Side-chain substitutions in a minibinder against the flagellar export chaperone FlgN

The target is FlgN from a Calditrichota bacterium: MPQPHGLLHLLEQRVQLQEDLKSSLSKQQSLLVNNQMTEINEVVGEQLAILETIQEYENAWQQLLLSKFSPEELAMRPLPVTERFSLSETESMQAKRLQDQLKTILKVVAELRETNQLLMNRSLSFIRGLFRSIVDTADSGAVYRKDQKSKAANVLIDRTL

The starting design is a 71-residue minibinder: MKKIIKKVLKLFKEQGMPSKEIKKILNKILKKIDKSKSKGEKENYEAQFFLLFSIIVNQLIGPVLKNLANI

Folding the sequences together gives this model.
């Protein structure tokens, strides 16, 4: 069965997409600090495109896993990916390098995201209560939590209306 | 603006986040933009739309980072 994306390619794309997101969030921060609100729409469009691409690669990741493992095998063990795949020594070293890079870049991106959210709260006095409710909401934890969706969104809607 | 809203709703749905509430808010502001009677009023609502939209997209980023961090 052909594999449209290999393991290392998907890991490389995970890292690259986070670098792209870091760059876009950094541009957004500069615009917010300089109060350049009319230019924000391009940056937000960039972020949406990056998020859409991330989702496409996460779907490809799931396809790769399902091509190698049954759903029961996947449910029995959380990853690490390198233990589930038969990798050469070179491939294993590269996969570990990419996973370490990903962990580092995710911390930077998370910090930029949090800072930009605070700056945006400051910039929108008319819906300021809405922004604070979003910031004060516990981490969404949406990794697992489709049904947790309503708390943050309900606060957003109540404050906007 | 419509293409951007469509992308946000698709991503909210894929992350299991409430897309109906977000659609309602964004459409309400778009309606005020359409009903604006002056350039200044329109620009004011457009600025509100883009900043609120930025906050909404910022909310989408959080779950994505958490999912990737669990790897």

The site is helical. The binder's third helix lies along nonpolar target residues, including Val44, Leu48, Leu51, Leu106, Met120 and Leu124, and hydrogen bonds to the target's Arg113 and Gln117. Its first helix meets target Leu48 and Glu52. All structures and binding effects described here are computed, not measured. Each mutant is built from, and compared with, the working design, meaning the best one so far.

1. Under Ile71Ser, predicted binding is better. The binder's terminal isoleucine only grazes target Arg14 and Gln99, whereas serine hydrogen bonds to Arg14. A small polar residue probably suits this charged neighbour better, and the mutant becomes the working design.

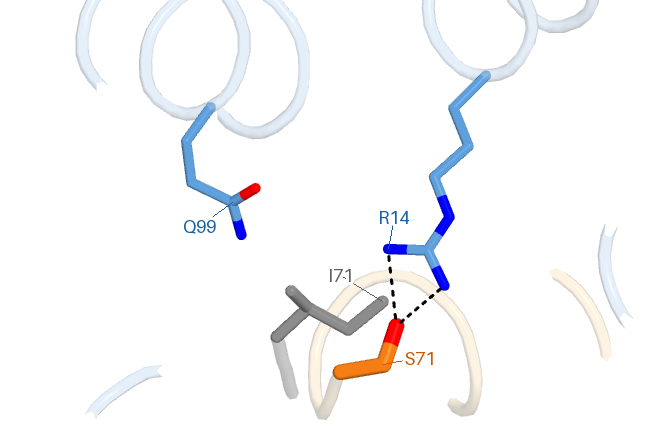
Ile71Ser beside target Arg14 and Gln99, with the old side chain gray, the new one orange and target residues blue. These views use one predicted model apiece and draw its polar contacts as dashes; the text counts only contacts that most of the models share.

2. Leu65Tyr + Leu68Glu is expected to make the binder inferior to the working design. Tyr65 keeps target Leu106 and Ala110 but loses Val109. Glu68 turns packing against target Arg14 into a salt bridge, yet sits near the negative charge of target Glu58. Aromatic bulk, repulsion or both may be responsible, and the pair is dropped.

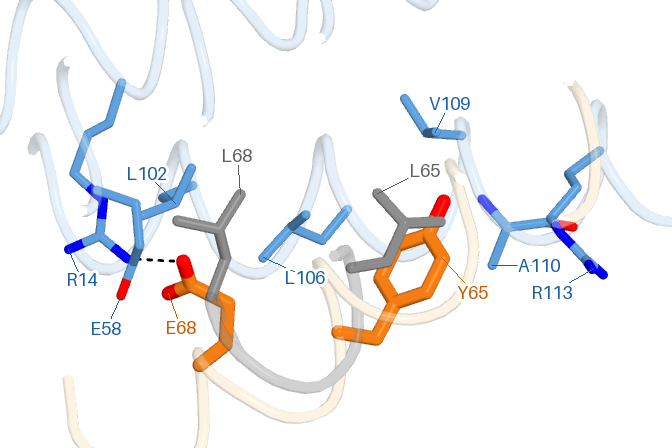
Leu65Tyr + Leu68Glu with target Arg14, Glu58, Leu106, Val109 and Ala110.

3. The binder with Leu65Glu is a comparable predicted hit to the working design, which stands. Glutamate retains leucine's packing against target Leu106, Val109 and Ala110 and adds a salt bridge to target Arg113. That pairing may offset the cost of placing a charge on a nonpolar patch.

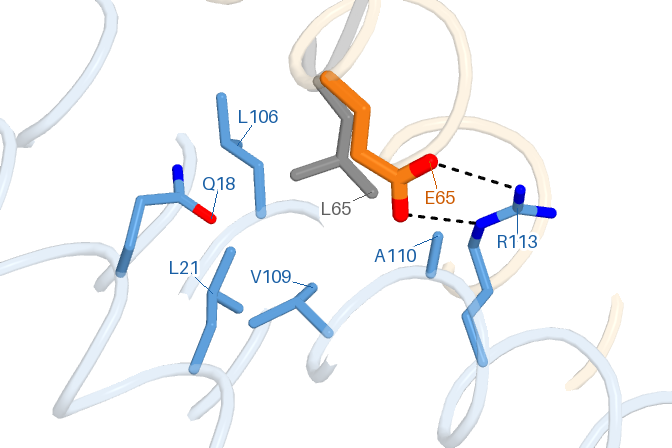
Leu65Glu with target Leu106, Val109, Ala110 and Arg113.

4. Carrying Glu41Asp + Asn58Ser + Leu65Phe, the mutant is modelled as a weaker binder and is set aside. Asp41 still meets target Phe131, while Ser58 gains a hydrogen bond to target Gln117 and leaves Met120. Phe65 keeps only target Leu106. The binder shifts, losing third-helix contacts with target Leu48 and Leu51. A ring at binder position 65 is again suspect, though not isolated.

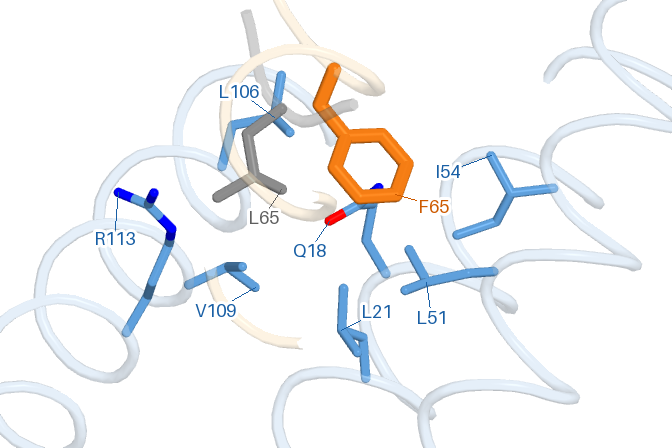
Leu65Phe with target Leu21, Leu106, Val109 and Arg113.

5. Following Ser54Glu + Leu60Arg, computed affinity decreases sharply, and neither mutation is kept. Beforehand, binder Ser54 lightly brushes target Gln28, Ile40, Val44 and Met120, and binder Leu60 rests on target Leu51. The mutant cannot be placed reliably, so its contacts are unknown. Long, charged side chains plausibly fit poorly in these largely nonpolar surroundings.

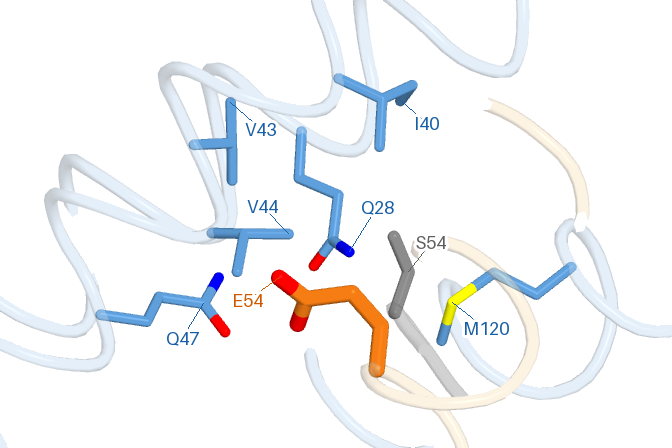
Ser54Glu with target Gln28, Ile40, Val44 and Met120.

6. In the Ser54Asn + Ile61Gln mutant, the predicted interaction is preserved. Asn54 hydrogen bonds to target Gln28 and settles against Ile40, Val44 and Met120. Gln61 gives up target Leu21 but hydrogen bonds to Gln47 and Arg113, while binder Leu65 moves from its usual patch onto target Leu21. Polar gains may balance lost packing, and the working design is unchanged.

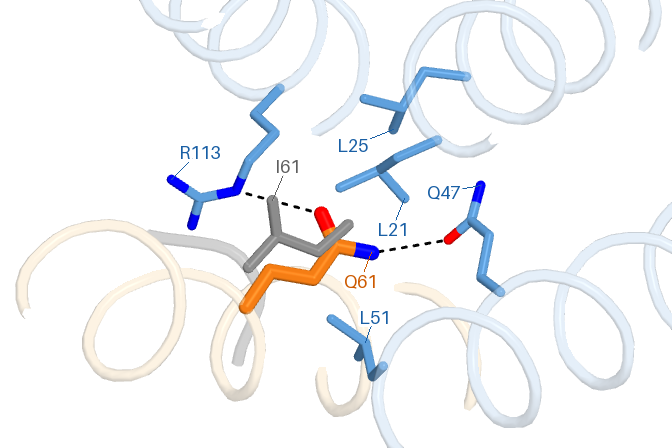
Ile61Gln with target Leu21, Gln47, Leu51 and Arg113.

7. Under Asn58Gln, modelled binding is worse, so asparagine stays. Glutamine retains the backbone hydrogen bond to target Arg113 and the contact with Met120, and it reaches Gln28 for a new hydrogen bond. However, it leaves target Gln117, and binder Leu65 loses target Leu106. The extra methylene apparently makes the side chain too long for this position.

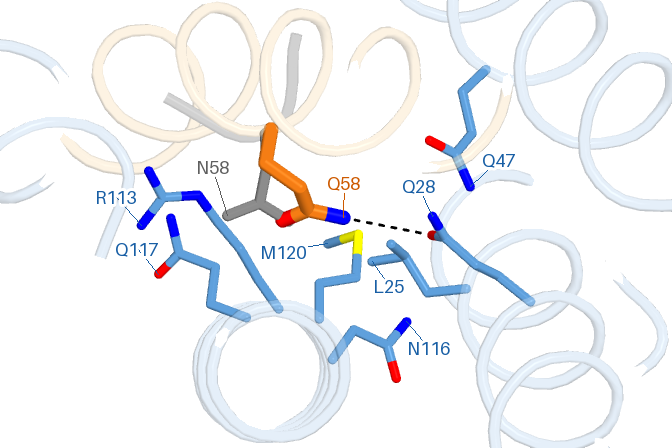
Asn58Gln with target Gln28, Arg113, Gln117 and Met120.

8. Glu14Gln + Asn44Glu is expected to leave the binder on par with the working design and is not adopted. Gln14 firms up a marginal contact with target Gln55, while Glu44 loses asparagine's contact with target Phe131. These effects may cancel, or both may be minor.

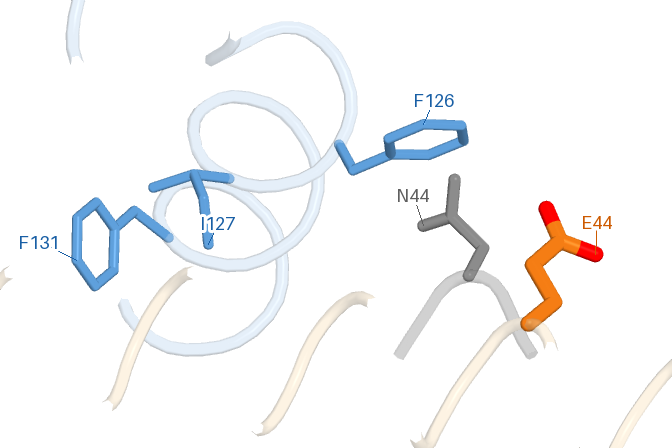
Asn44Glu with target Phe126, Ile127 and Phe131.

9. The binder with Asn58Ser + Leu68Met is predicted to be a comparable hit and is not carried forward. Ser58 again trades target Met120 for a hydrogen bond to Gln117. Met68 keeps leucine's contacts with target Arg14, Glu58 and Leu106 and adds Gln18. Serine's apparent tolerance here suggests that it does not alone explain mutant 4.

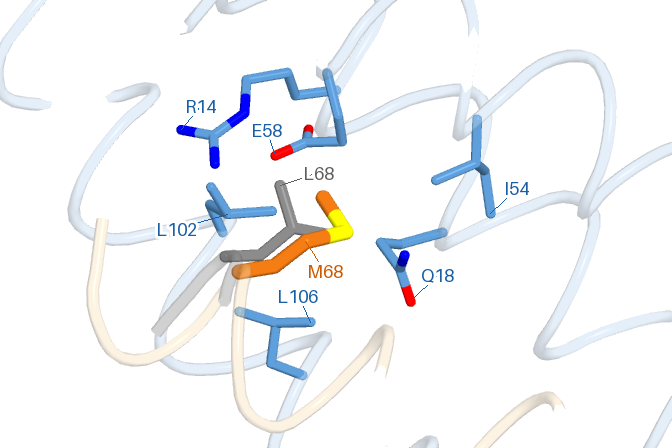
Leu68Met with target Arg14, Gln18, Glu58 and Leu106.

10. Carrying Glu41Leu + Ile61Val, the mutant is computed to bind about as well as the working design, which is retained. The binder shifts, with Leu41 adding target Ile134 to the existing Phe131 contact and the shorter Val61 losing target Leu21. Nonpolar contact gained in one place may replace that lost in another.

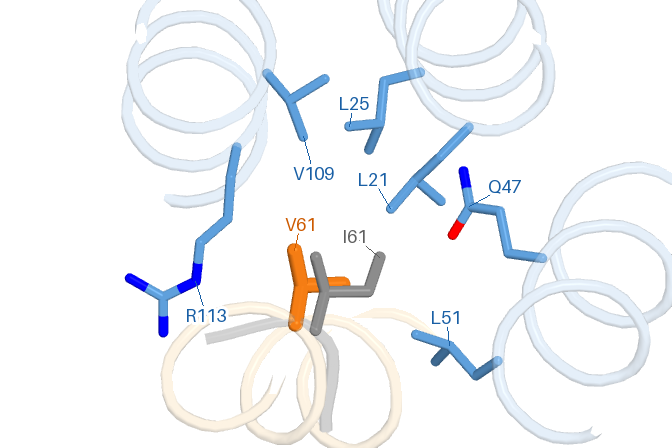
Ile61Val with target Leu21, Leu51 and Arg113.

11. Following Gln48Thr, predicted affinity is maintained. Glutamine lies against target Leu124 and Arg128, whereas the shorter threonine meets target Ile127. The exchange seems even, and the mutation is not kept.

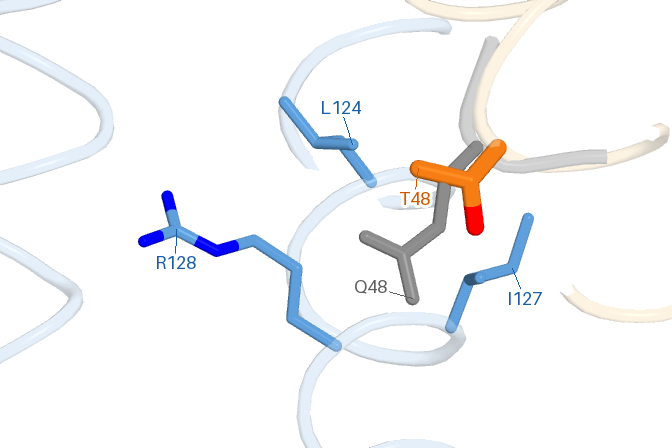
Gln48Thr with target Leu124, Ile127 and Arg128.

12. In the Gln48Glu + Phe53Tyr mutant, the modelled interaction is strengthened. Glu48 replaces packing against target Leu124 and Arg128 with a salt bridge to Arg128, and Tyr53 keeps phenylalanine's contacts with target Val44 and Leu48. The binder repositions, bringing its Leu11 against target Leu48 and Glu52. Charge pairing is a plausible contributor, but neither mutation is tested alone. Both enter the working design.

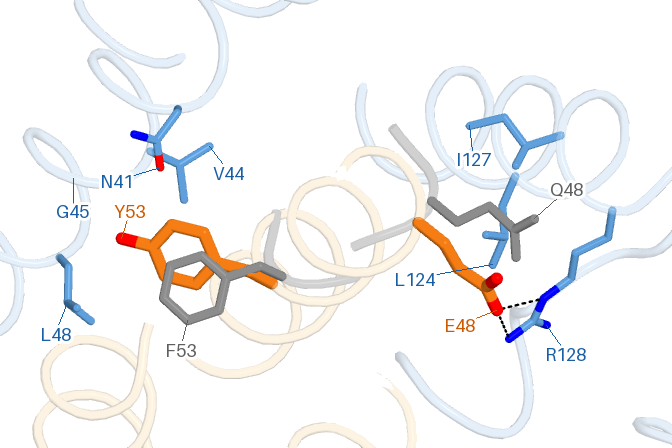
Gln48Glu + Phe53Tyr with target Val44, Leu48, Leu124 and Arg128.

13. Under Ile4Met + Ile25Glu, computed binding is better, and both mutations are kept. In the first helix, Met4 only skims target Asn41, as isoleucine does. In the second, neither residue at position 25 holds a stable target contact. The contacts do not explain the gain.

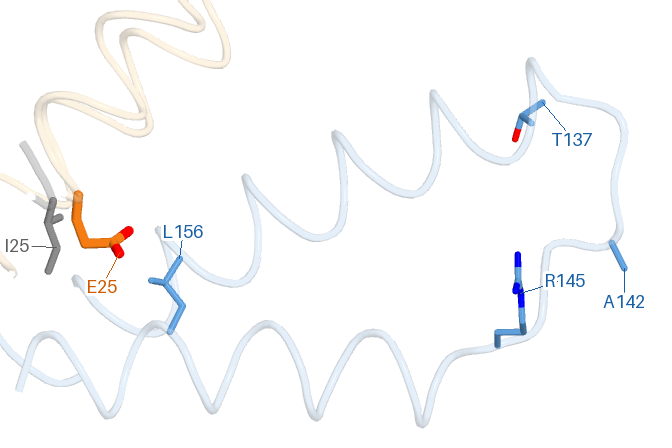
Ile25Glu with target Thr137, Ala142, Arg145 and Leu156.

14. Leu11Met + Glu48Met is predicted to leave the binder level with the working design, which stands. Met11 exchanges target Leu48 for Leu51 while keeping Glu52. Met48 gives up target Leu124 and the Arg128 salt bridge to lie against Ile127 and Phe131. The bridge therefore appears replaceable, perhaps by nonpolar packing.

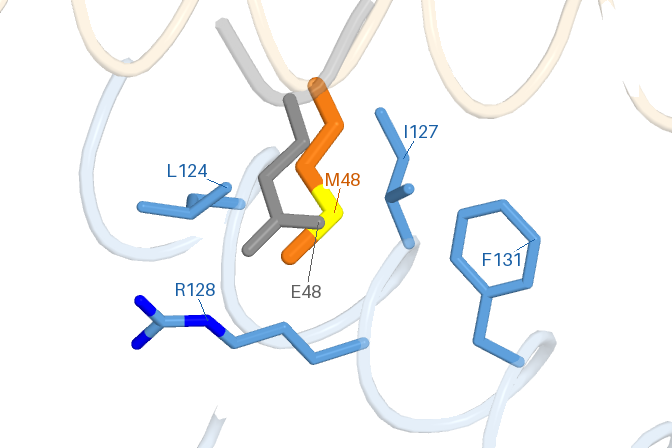
Glu48Met with target Leu124, Ile127, Arg128 and Phe131.

15. The binder with Tyr53Leu + Gly62Glu + Leu65Ile is a stronger predicted hit and becomes the working design. Leu53 keeps target Val44 but releases Leu48, which binder Met4 and Val8 now contact, while binder Leu11 gains target Leu51. Glu62 rests against target Arg113, which glycine scarcely reaches, and Ile65 retains target Leu106, Val109 and Ala110. Removing the ring may admit the first helix, and replacing glycine may steady the third, but the contributions cannot be separated.

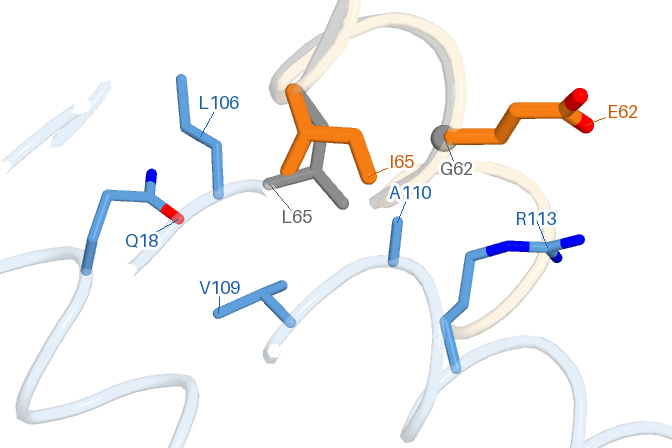
Gly62Glu + Leu65Ile with target Leu106, Val109, Ala110 and Arg113.

16. Carrying Leu60Pro + Ala69Glu, the mutant is expected to be a far weaker binder and is discarded. Pro60 loses target Leu51 and only brushes Arg113, while Glu69 lacks even alanine's faint contact with target Leu106. The binder shifts, and its Met4, Glu14 and Val57 lose target Leu48, Gln55 and Val44, respectively. Proline, having no backbone amide hydrogen, probably distorts the third helix, although Glu69 may contribute.

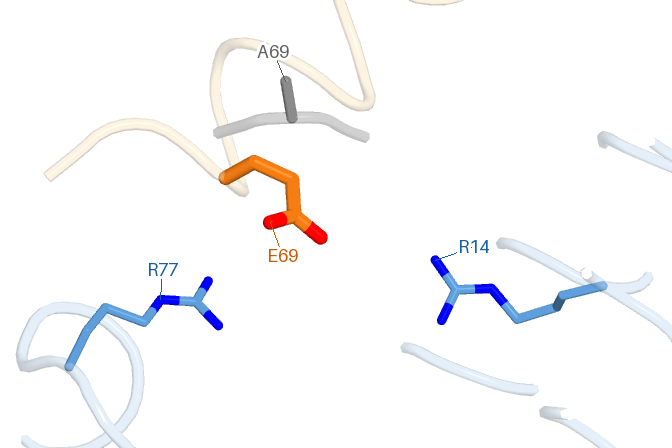
Ala69Glu with target Arg14 and Arg77, the old binder being overlaid on the new pose.

The best design overall is mutant 15, which has a confidently modelled interface and is predicted to bind far better than the starting design. Its net changes are Ile4Met + Ile25Glu + Gln48Glu + Phe53Leu + Gly62Glu + Leu65Ile + Ile71Ser.

Its sequence is: MKKMIKKVLKLFKEQGMPSKEIKKELNKILKKIDKSKSKGEKENYEAEFFLLLSIIVNQLIEPVIKNLANS

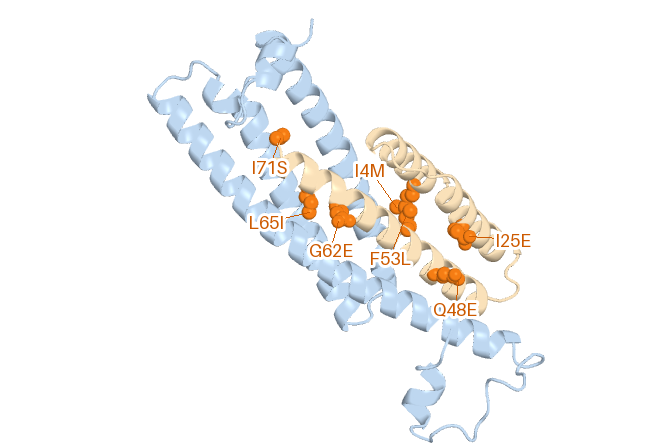
The final complex, with the target pale blue, the binder pale orange and side chains that differ from the start as orange spheres.

Against FlgN, the predictions favor a largely aliphatic face on the binder's third helix. Binder Leu51 and Ile55 cover target Met120 and Leu124, binder Leu53 and Val57 meet target Val44, and binder Leu60, Ile61 and Val64 gather around target Leu51. Binder Ile65 and Leu68 extend this face to target Leu106, while Met4, Val8 and Leu11 add nonpolar support from the first helix.

Among polar residues, the predictions favor serine at binder position 71 for target Arg14 and a short side chain, asparagine or perhaps serine, at position 58. Glutamates at binder positions 48 and 62, facing target Arg128 and Arg113, accompany predicted gains, though only in combination with other mutations. Glutamine at binder position 58 is disfavored. On the less certain evidence of combined mutations, so are aromatic rings at 65, glutamate at 54, 68 or 69, and arginine or proline at 60.